Nanobody substitutions against a CopG family ribbon-helix-helix protein

Target, a CopG family protein from a Candidatus Bathyarchaeota archaeon: MLGYNLSSKSKKDTVIITVRLPRLYVEYLDKLVENSVFMSRGECVRFAIKELINEEFQRRSRSKNLMEG

Starting nanobody: QVQLVESGGGLVQAGGSLRLSCAASGNISPLDPRGWYRQTPGSQRELVATIVLSRFSNAGNTNYVDSVKGRFTISGDNAKNTVYLQMSSLKPEDTAVYYCNLLSLDLRSKKIYKYWGQGTQVTVSS

The two are predicted to dock like this:
């Protein structure tokens, strides 16, 4: 019963990582879960990483506006 | 520090619609989570909906209490630091004071703050 269905390149293609986070950050994540902003710490982290990845793509699109010194 | 101002409440007949707005100002991040809660006399404030907006798409992360799913829609406008609650198919049991909130992590003070607006009355007549 424990496996995820990874038979396609759908939402099930995932891996588990372990990280150490500052206590304040975890307290904030827990407040988000407590207030039903996200359903879990994991969902919070996934959303934040998606925003980071999107920001990196946005930064690359604007890189030619940087001063070349 | 943070101020939240709700607007858009009022009296409406059952089956009608209202749109609430919550404008945020002060030392805020556009990505600070927002929510709508409601309260009737003699009861605790109850969750209605939450949102965290994406900076890079029109989609955000939203959640709703079951009693409003399919009838209410939370949305936001990062440029205006404003979130909205579109309420449709209103019922008399939706009558309440609606409050918006904002959660903020302040890295300088290392504290988590929960801010509330003053509330706006929604009254649904039968």
């Amino acid at each position: 019963m424990l496996g995820y269905n990874l038979s396609s390149k759908s939402k099930k293609d995932t891996v588990i990582i372990t990280v150490r986070l500052p206590r304040l950050y975890v307290e904030y994540l827990d407040k988000l879960v407590e207030n039903s902003v996200f359903m879990s710490r994991g969902e919070c982290v996934r959303f934040a990483i998606k925003e980071l990845i999107n920001e990196e793509f946005q930064r690359r699109s604007r890189s030619k506006n940087l001063m070349e010194g | 520090q943070v101020q939240l101002v709700e607007s858009g409440g009022g009296l409406v007949q059952a089956g009608g619609s209202l749109r609430l707005s919550c404008a945020a100002s002060g030392n805020i991040s556009p990505l600070d989570p927002r929510g709508w809660y409601r309260q009737t006399p003699g009861s605790q404030r109850e969750l209605v909906a939450t949102i965290v907006l994406s900076r890079f798409s029109n989609a955000g992360n939203t959640n709703y209490v079951d009693s409003v799913k399919g009838r209410f829609t939370i949305s936001g406008d990062n440029a205006k630091n404003t979130v909205y609650l579109q309420m449709s198919s209103l019922k008399p049991e939706d009558t309440a004071v609606y409050y918006c909130n904002l959660l903020s992590l302040d890295l300088r003070s290392k504290k988590i703050y929960k801010y509330w607006g003053q509330g706006t009355q929604v009254t649904v007549s039968s």

The site comprised a helical stretch of the target from L24 to N35, a loop from S36 to M39, and a second helical stretch from E43 to Q58. The starting binder set CDR3 against the first stretch, CDR2 against the second, and CDR2 and framework residues along the loop. Both chains are numbered sequentially, without an antibody numbering scheme. Every structure and binding outcome here was computed, and none was measured. Each round was built on and compared with the reference, the best design up to that point.

Round 1. I112→Q in CDR3 left predicted affinity about the same. The isoleucine had packed against target E27, Y28 and K31, whereas the glutamine hydrogen-bonded to target N35. Binder L105 and L107 picked up packing while a few contacts elsewhere lapsed, so the gains and losses may have cancelled. The starting design remained the reference.

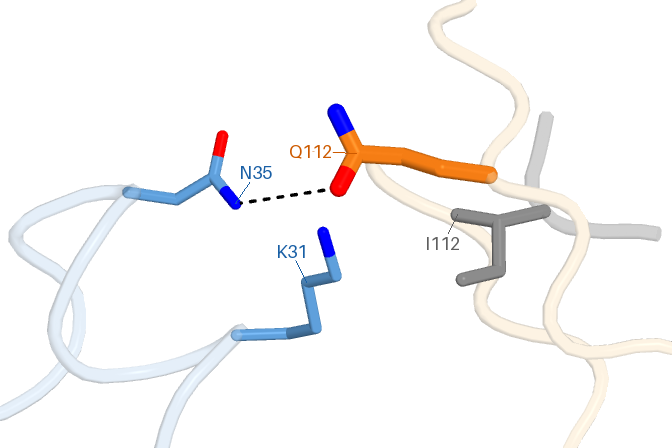
I112→Q near target K31 and N35, with the old binder laid onto the new pose and the old side chain in gray, the new one in orange and target residues in blue. Throughout, dashed lines are the polar contacts of just the one model drawn; the text counts only contacts that most of the models share.

Round 2. F56→M in CDR2 was predicted to be harmless, but no improvement, and was not kept. Methionine still lay against target N54, E55 and Q58, losing only the phenylalanine's contact with E51. An aromatic ring seemed dispensable here.

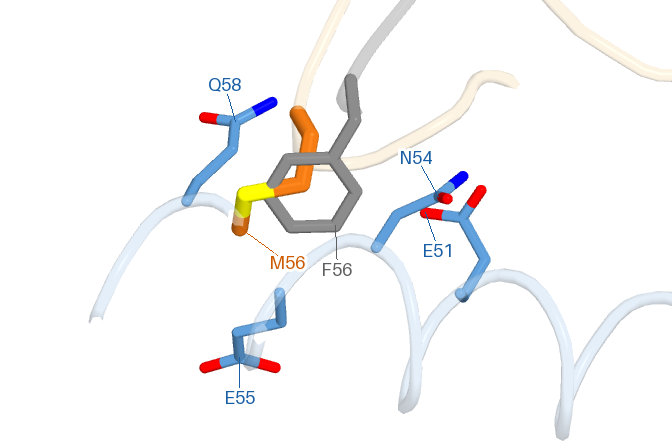
F56→M beside target E51, N54, E55 and Q58.

Round 3. S54→G, R55→I and F56→D in CDR2, with L105→F in CDR3, were predicted to destabilize the complex and were discarded. Binder S54 and R55 had hydrogen-bonded to target E51, R55 had formed a salt bridge with target E55, and L105 had packed on target L24 and Y28. The variant could not be placed reliably. Removing a positive charge and adding a negative one beside two glutamates was a plausible cost, though no substitution was isolated.

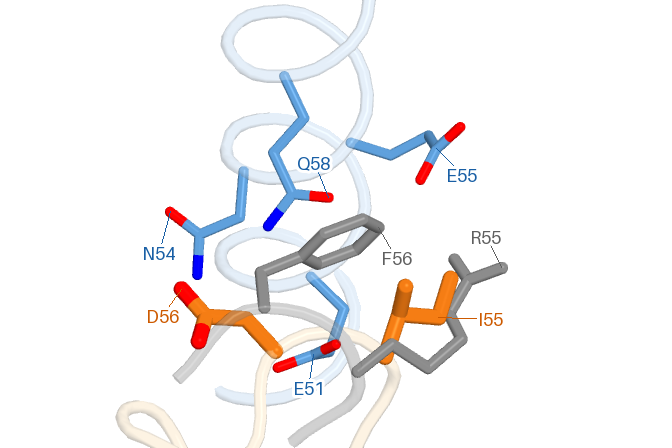
F56→D and R55→I with target E51, N54, E55 and Q58.

Round 4. L103→H with L107→I, both in CDR3, gave a poorer predicted binder, and neither was retained. Binder L103 had rested against target N35, while L107 only grazed target L24 and Y25. The new binding geometry was too uncertain for contacts to explain the decline.

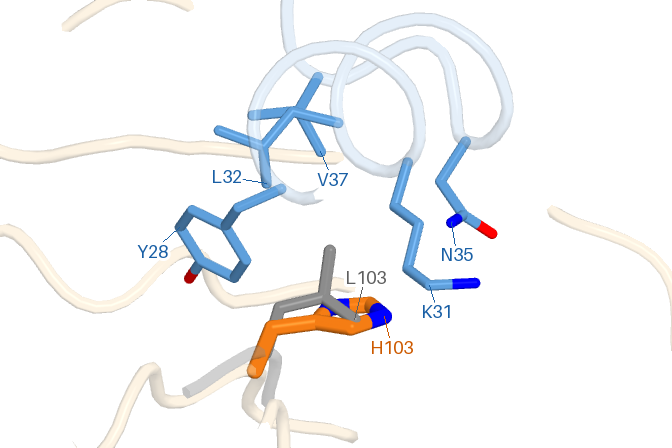
L103→H among target Y28, K31, L32, N35 and V37.

Round 5. S104→Y in CDR3 made no appreciable difference to predicted binding. The serine had just brushed target Y28, and the much larger tyrosine found no consistent partner. Packing shifted elsewhere, with binder L105 exchanging target L24 for L32, but the reference stood.

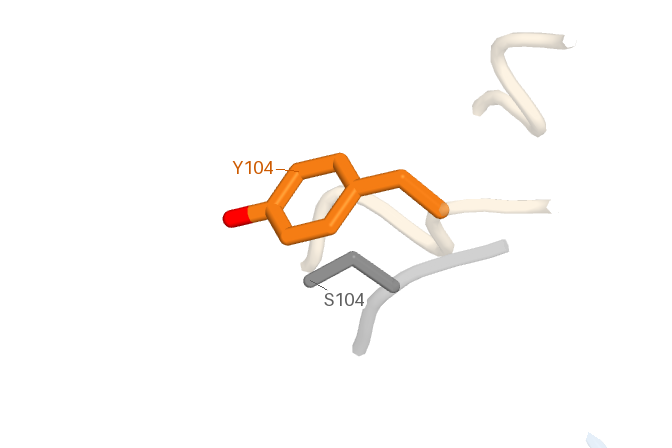
S104→Y, with no target residue close enough to be drawn.

Round 6. V52→M in CDR2 was predicted to stabilize the complex. Valine had packed against target F38 and F47; methionine kept both and also reached target L32. Its longer, flexible side chain probably filled this hydrophobic patch more completely. This design became the reference.

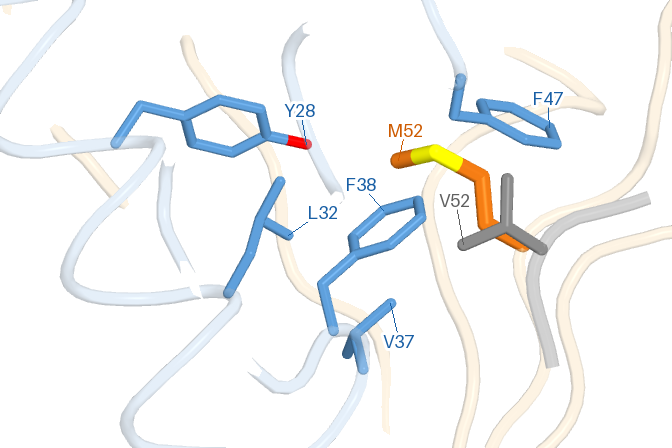
V52→M among target Y28, L32, V37, F38 and F47.

Round 7. With F56→Y in CDR2 and D106→S in CDR3, predicted affinity was essentially unchanged. Tyrosine covered the same target residues as phenylalanine: E51, N54, E55 and Q58. Binder position 106 went from having no lasting contact to a marginal one with target L24. The pair was set aside.

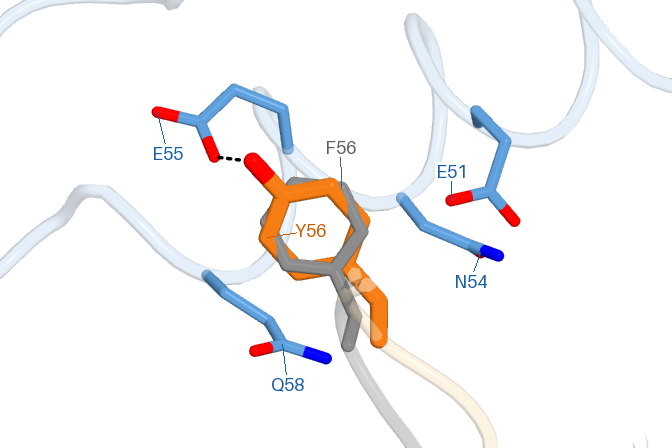
F56→Y beside target E51, N54, E55 and Q58.

Round 8. F56→Y alone was likewise predicted to be neutral and was not adopted. The ring stayed against target N54, E55 and Q58, this time without E51. Its added hydroxyl formed no hydrogen bond to the target.

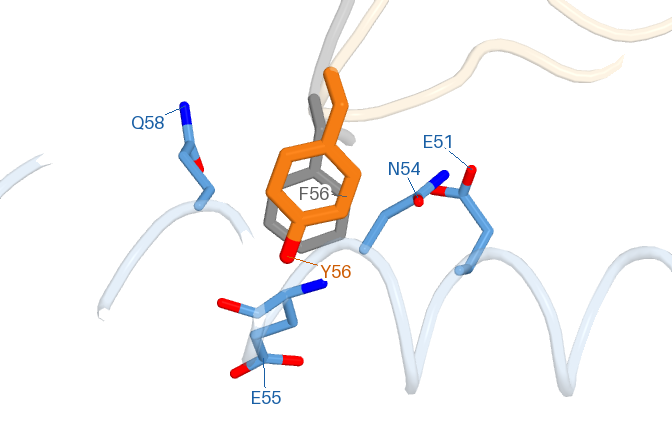
The single substitution F56→Y with target E51, N54, E55 and Q58.

Round 9. K110→P in CDR3 was predicted to be harmful, and the lysine was kept. Proline preserved the contact with target L24 and added K31, but binder P33, T50 and L105 lost their packing on target L32, V37 and L24, respectively. Proline restricts the backbone and may have shifted how the loop sat, although the contacts did not establish a cause.

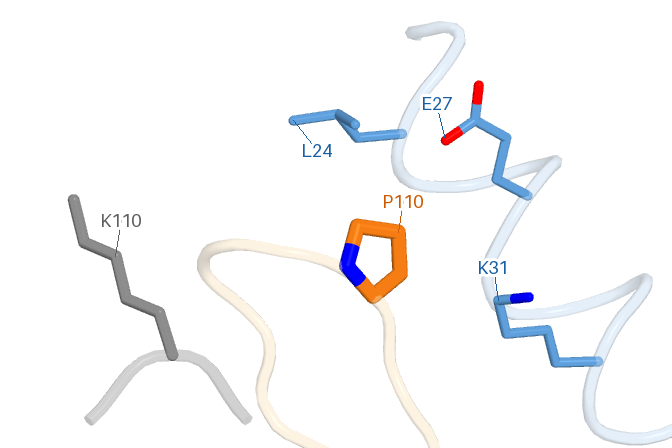
K110→P near target L24, E27 and K31, with the old binder laid onto the new pose.

Round 10. R55→Y and F56→I in CDR2, together with S104→D and K114→R in CDR3, lowered predicted affinity sharply. In the reference, the backbone of binder R55 had bonded to target E51, F56 had lain along the same helix, and K114 had hydrogen-bonded to target N35. No dependable arrangement emerged for the variant, so the loss could not be traced to any one change. All four were dropped.

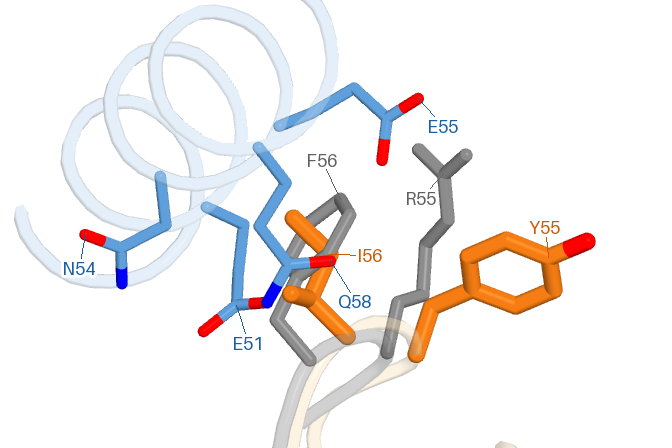
F56→I and R55→Y with target E51, N54, E55 and Q58.

Round 11. The design carrying L31→H in CDR1, R55→Q and F56→Y in CDR2, and D106→S in CDR3 was predicted to bind more tightly and became the reference. Binder L31 had lacked a steady contact, whereas histidine packed against target E51 and hydrogen-bonded to it. Binder Q55 preserved the backbone bond to E51, Y56 added a backbone hydrogen bond with target Q58, and S106 stayed clear of the target. Binder M52 gained target V37, while P33, T50 and L105 each lost a contact. Since F56→Y and D106→S had been neutral in round 7, another hydrogen-bond donor for the glutamate was an attractive explanation, but the histidine was not tested alone.

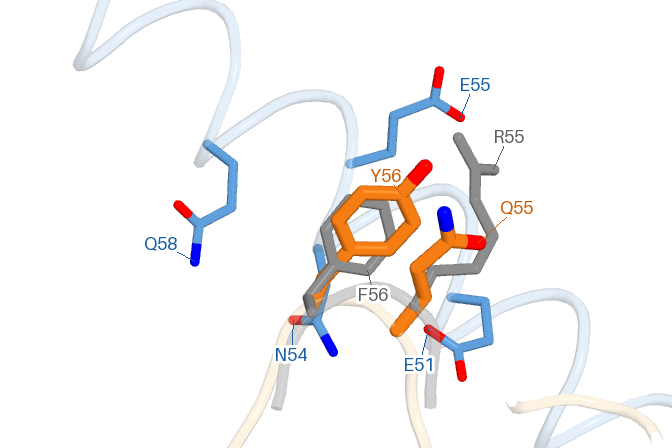
F56→Y and R55→Q beside target E51, N54, E55 and Q58.

Round 12. M52→I in CDR2 produced a design predicted to bind more weakly. Isoleucine held target V37, F38 and F47 but fell short of L32. Binder P33, T50 and L105 recovered their earlier packing, evidently without compensating. Reach seemed to matter as well as hydrophobicity, and methionine stayed.

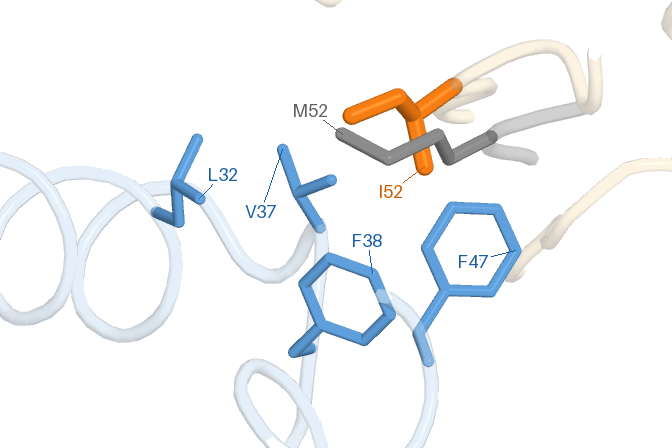
M52→I against target L32, V37, F38 and F47.

Round 13. L103→W in CDR3 was predicted to be neither helpful nor harmful. Leucine had touched only target N35, while tryptophan spread across K31, L32 and N35, and binder Y56 gained a hydrogen bond to target E55. The contacts did not explain why the larger footprint earned nothing. The reference was unchanged.

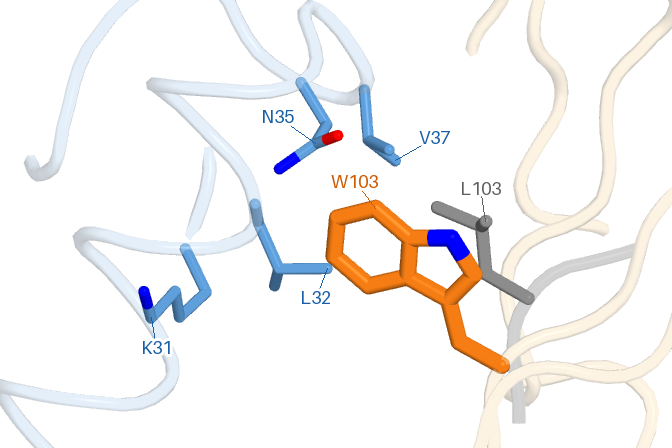
L103→W beside target K31, L32, N35 and V37.

Round 14. Predicted affinity was lower after S54→M in CDR2 and L105→S in CDR3, and both were rejected. Methionine replaced the serine's hydrogen bond to target E51 with packing on F47, K50 and E51. Binder S105 stayed against target Y28 and hydrogen-bonded to it, while Y56 lost target N54. Either the missing bond to the glutamate or the smaller nonpolar surface at position 105 could have been responsible.

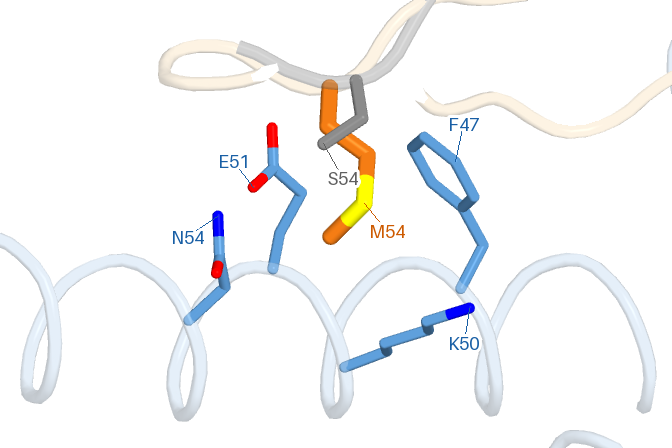
S54→M near target F47, K50, E51 and N54.

Round 15. S54→F with Y56→F, both in CDR2, made a much poorer predicted binder and went no further. Binder F54 packed on target F38, F47 and E51 but could not supply the serine's hydrogen bond. The backbone bond at binder position 56 moved from target Q58 to E51, which binder S57 also engaged. Meanwhile binder H31 lost its packing on E51, and M52 lost target F47. The new ring at position 54 may have crowded these neighbors.

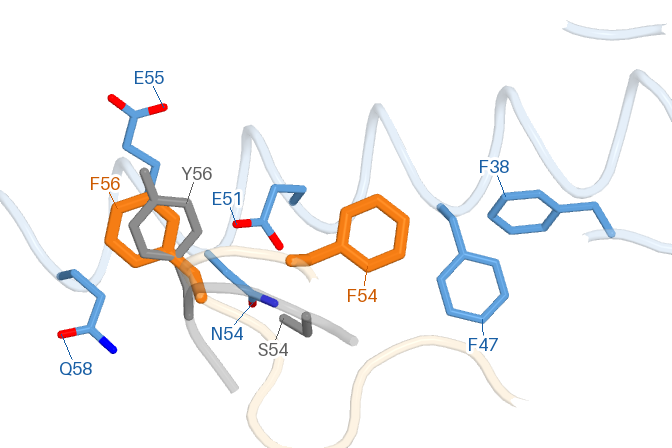
Y56→F and S54→F with target F38, F47, E51, N54, E55 and Q58.

Round 16. Y56→W in CDR2 was predicted to leave the complex about as stable as before, so tyrosine remained. Tryptophan covered the same target residues, E51, N54, E55 and Q58, with a hydrogen bond to the E51 backbone in place of the bond with Q58. This polar helix face appeared to accept several large side chains about equally.

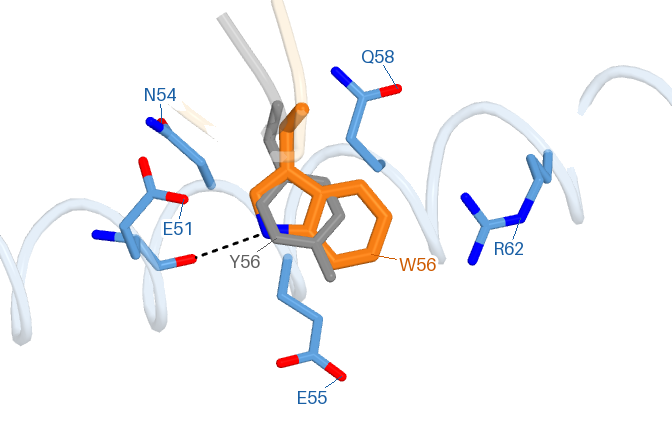
Y56→W alongside target E51, N54, E55, Q58 and R62.

Round 17. M52→V, a return to the starting residue in CDR2, was predicted to destabilize the complex and was not kept. Valine retained target F38 and F47 but gave up L32 and V37. As in round 12, a shorter, branched side chain seemed to leave part of the hydrophobic patch unfilled.

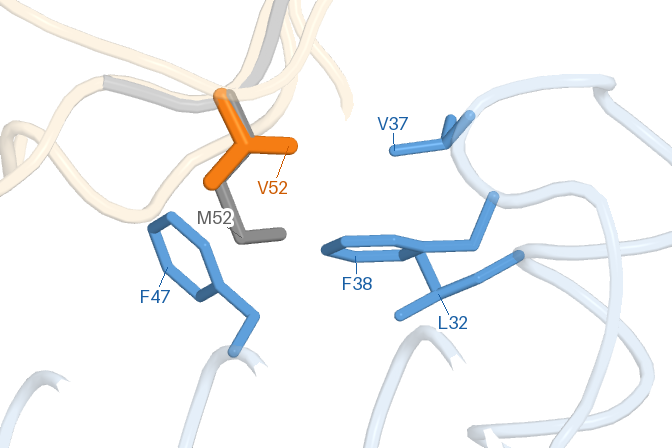
M52→V against target L32, V37, F38 and F47.

Round 18. With S54→L alone in CDR2, the binder was predicted to bind far more weakly. Leucine packed on target F47 and E51 at the expense of the hydrogen bond to E51. Binder M52, Y56 and N63 lost target V37, N54 and M39, respectively, although P33, T50 and L103 gained packing. This isolated position 54 and suggested that a bulky nonpolar group was a poor neighbor for a carboxylate that had been paired with a hydroxyl. Serine was retained.

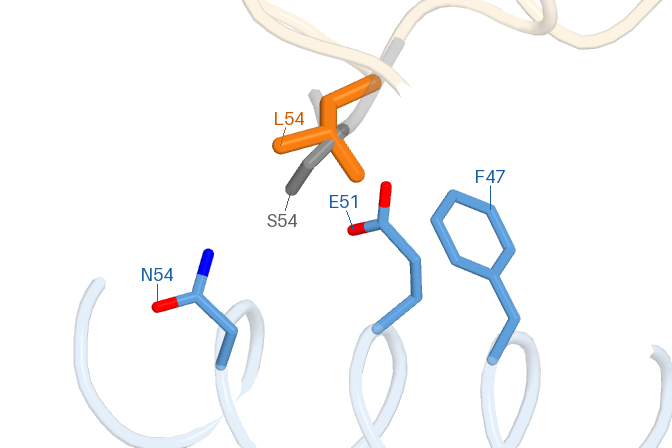
S54→L near target F47, E51 and N54.

Round 19. D32→N in CDR1 with K110→P in CDR3 was predicted to be helpful, and the design became the reference. Neither residue at binder position 32 contacted the target consistently. Proline kept the lysine's packing on target L24 and added E27. K110→P alone had been predicted harmful on an earlier reference, so the gain might have reflected the round 11 substitutions, the removal of a negative charge at position 32, or both. The contacts did not settle this.

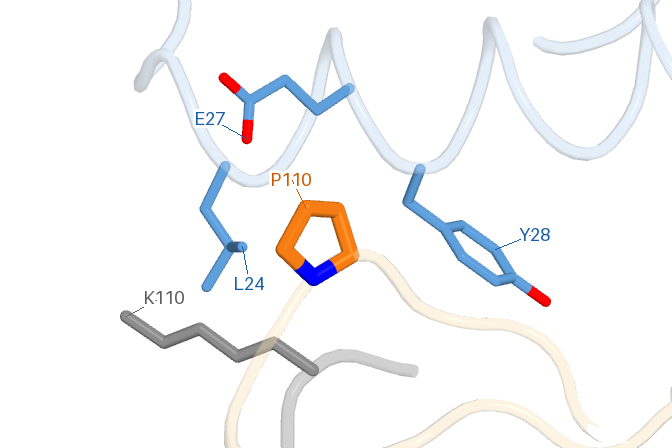
K110→P near target L24, E27 and Y28, with the old binder laid onto the new pose.

The round 19 design was the best overall, carrying L31→H, D32→N, V52→M, R55→Q, F56→Y, D106→S and K110→P. Its predicted affinity was much higher than that of the starting nanobody, and its modelled interface was of moderate confidence.

Final nanobody: QVQLVESGGGLVQAGGSLRLSCAASGNISPHNPRGWYRQTPGSQRELVATIMLSQYSNAGNTNYVDSVKGRFTISGDNAKNTVYLQMSSLKPEDTAVYYCNLLSLSLRSPKIYKYWGQGTQVTVSS

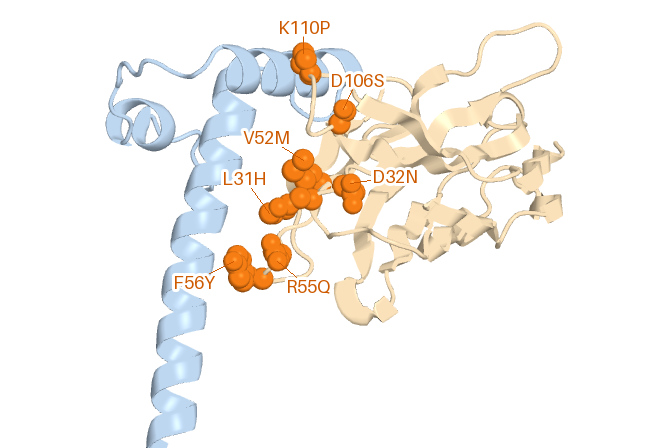
The whole final complex, with the target in pale blue, the binder in pale orange and side chains that differ from the start as orange spheres.

The predictions favored two features most clearly. One was a long, flexible hydrophobic side chain at binder position 52, where methionine spanned target L32, V37, F38 and F47. The other was a small hydrogen-bond donor at binder position 54, where serine paired with target E51. Binder H31 and the backbone of Q55 also bonded to that glutamate, although their separate contributions were unknown.

Binder T50, N61 and N63 hydrogen-bonded to the backbone of the target loop at S36 and V37, and binder K114 to target N35, but none of these was varied alone. In CDR3, L103, L105, P110 and I112 supplied mostly nonpolar packing along target L24 to N35, with proline favored only alongside the other substitutions. Binder position 56 accepted phenylalanine, methionine, tyrosine or tryptophan, and extra bulk at 103 or 104 brought no predicted gain. The changes the predictions argued against most directly were shorter, branched residues at binder position 52 and bulky nonpolar residues at 54, even where these made new contacts.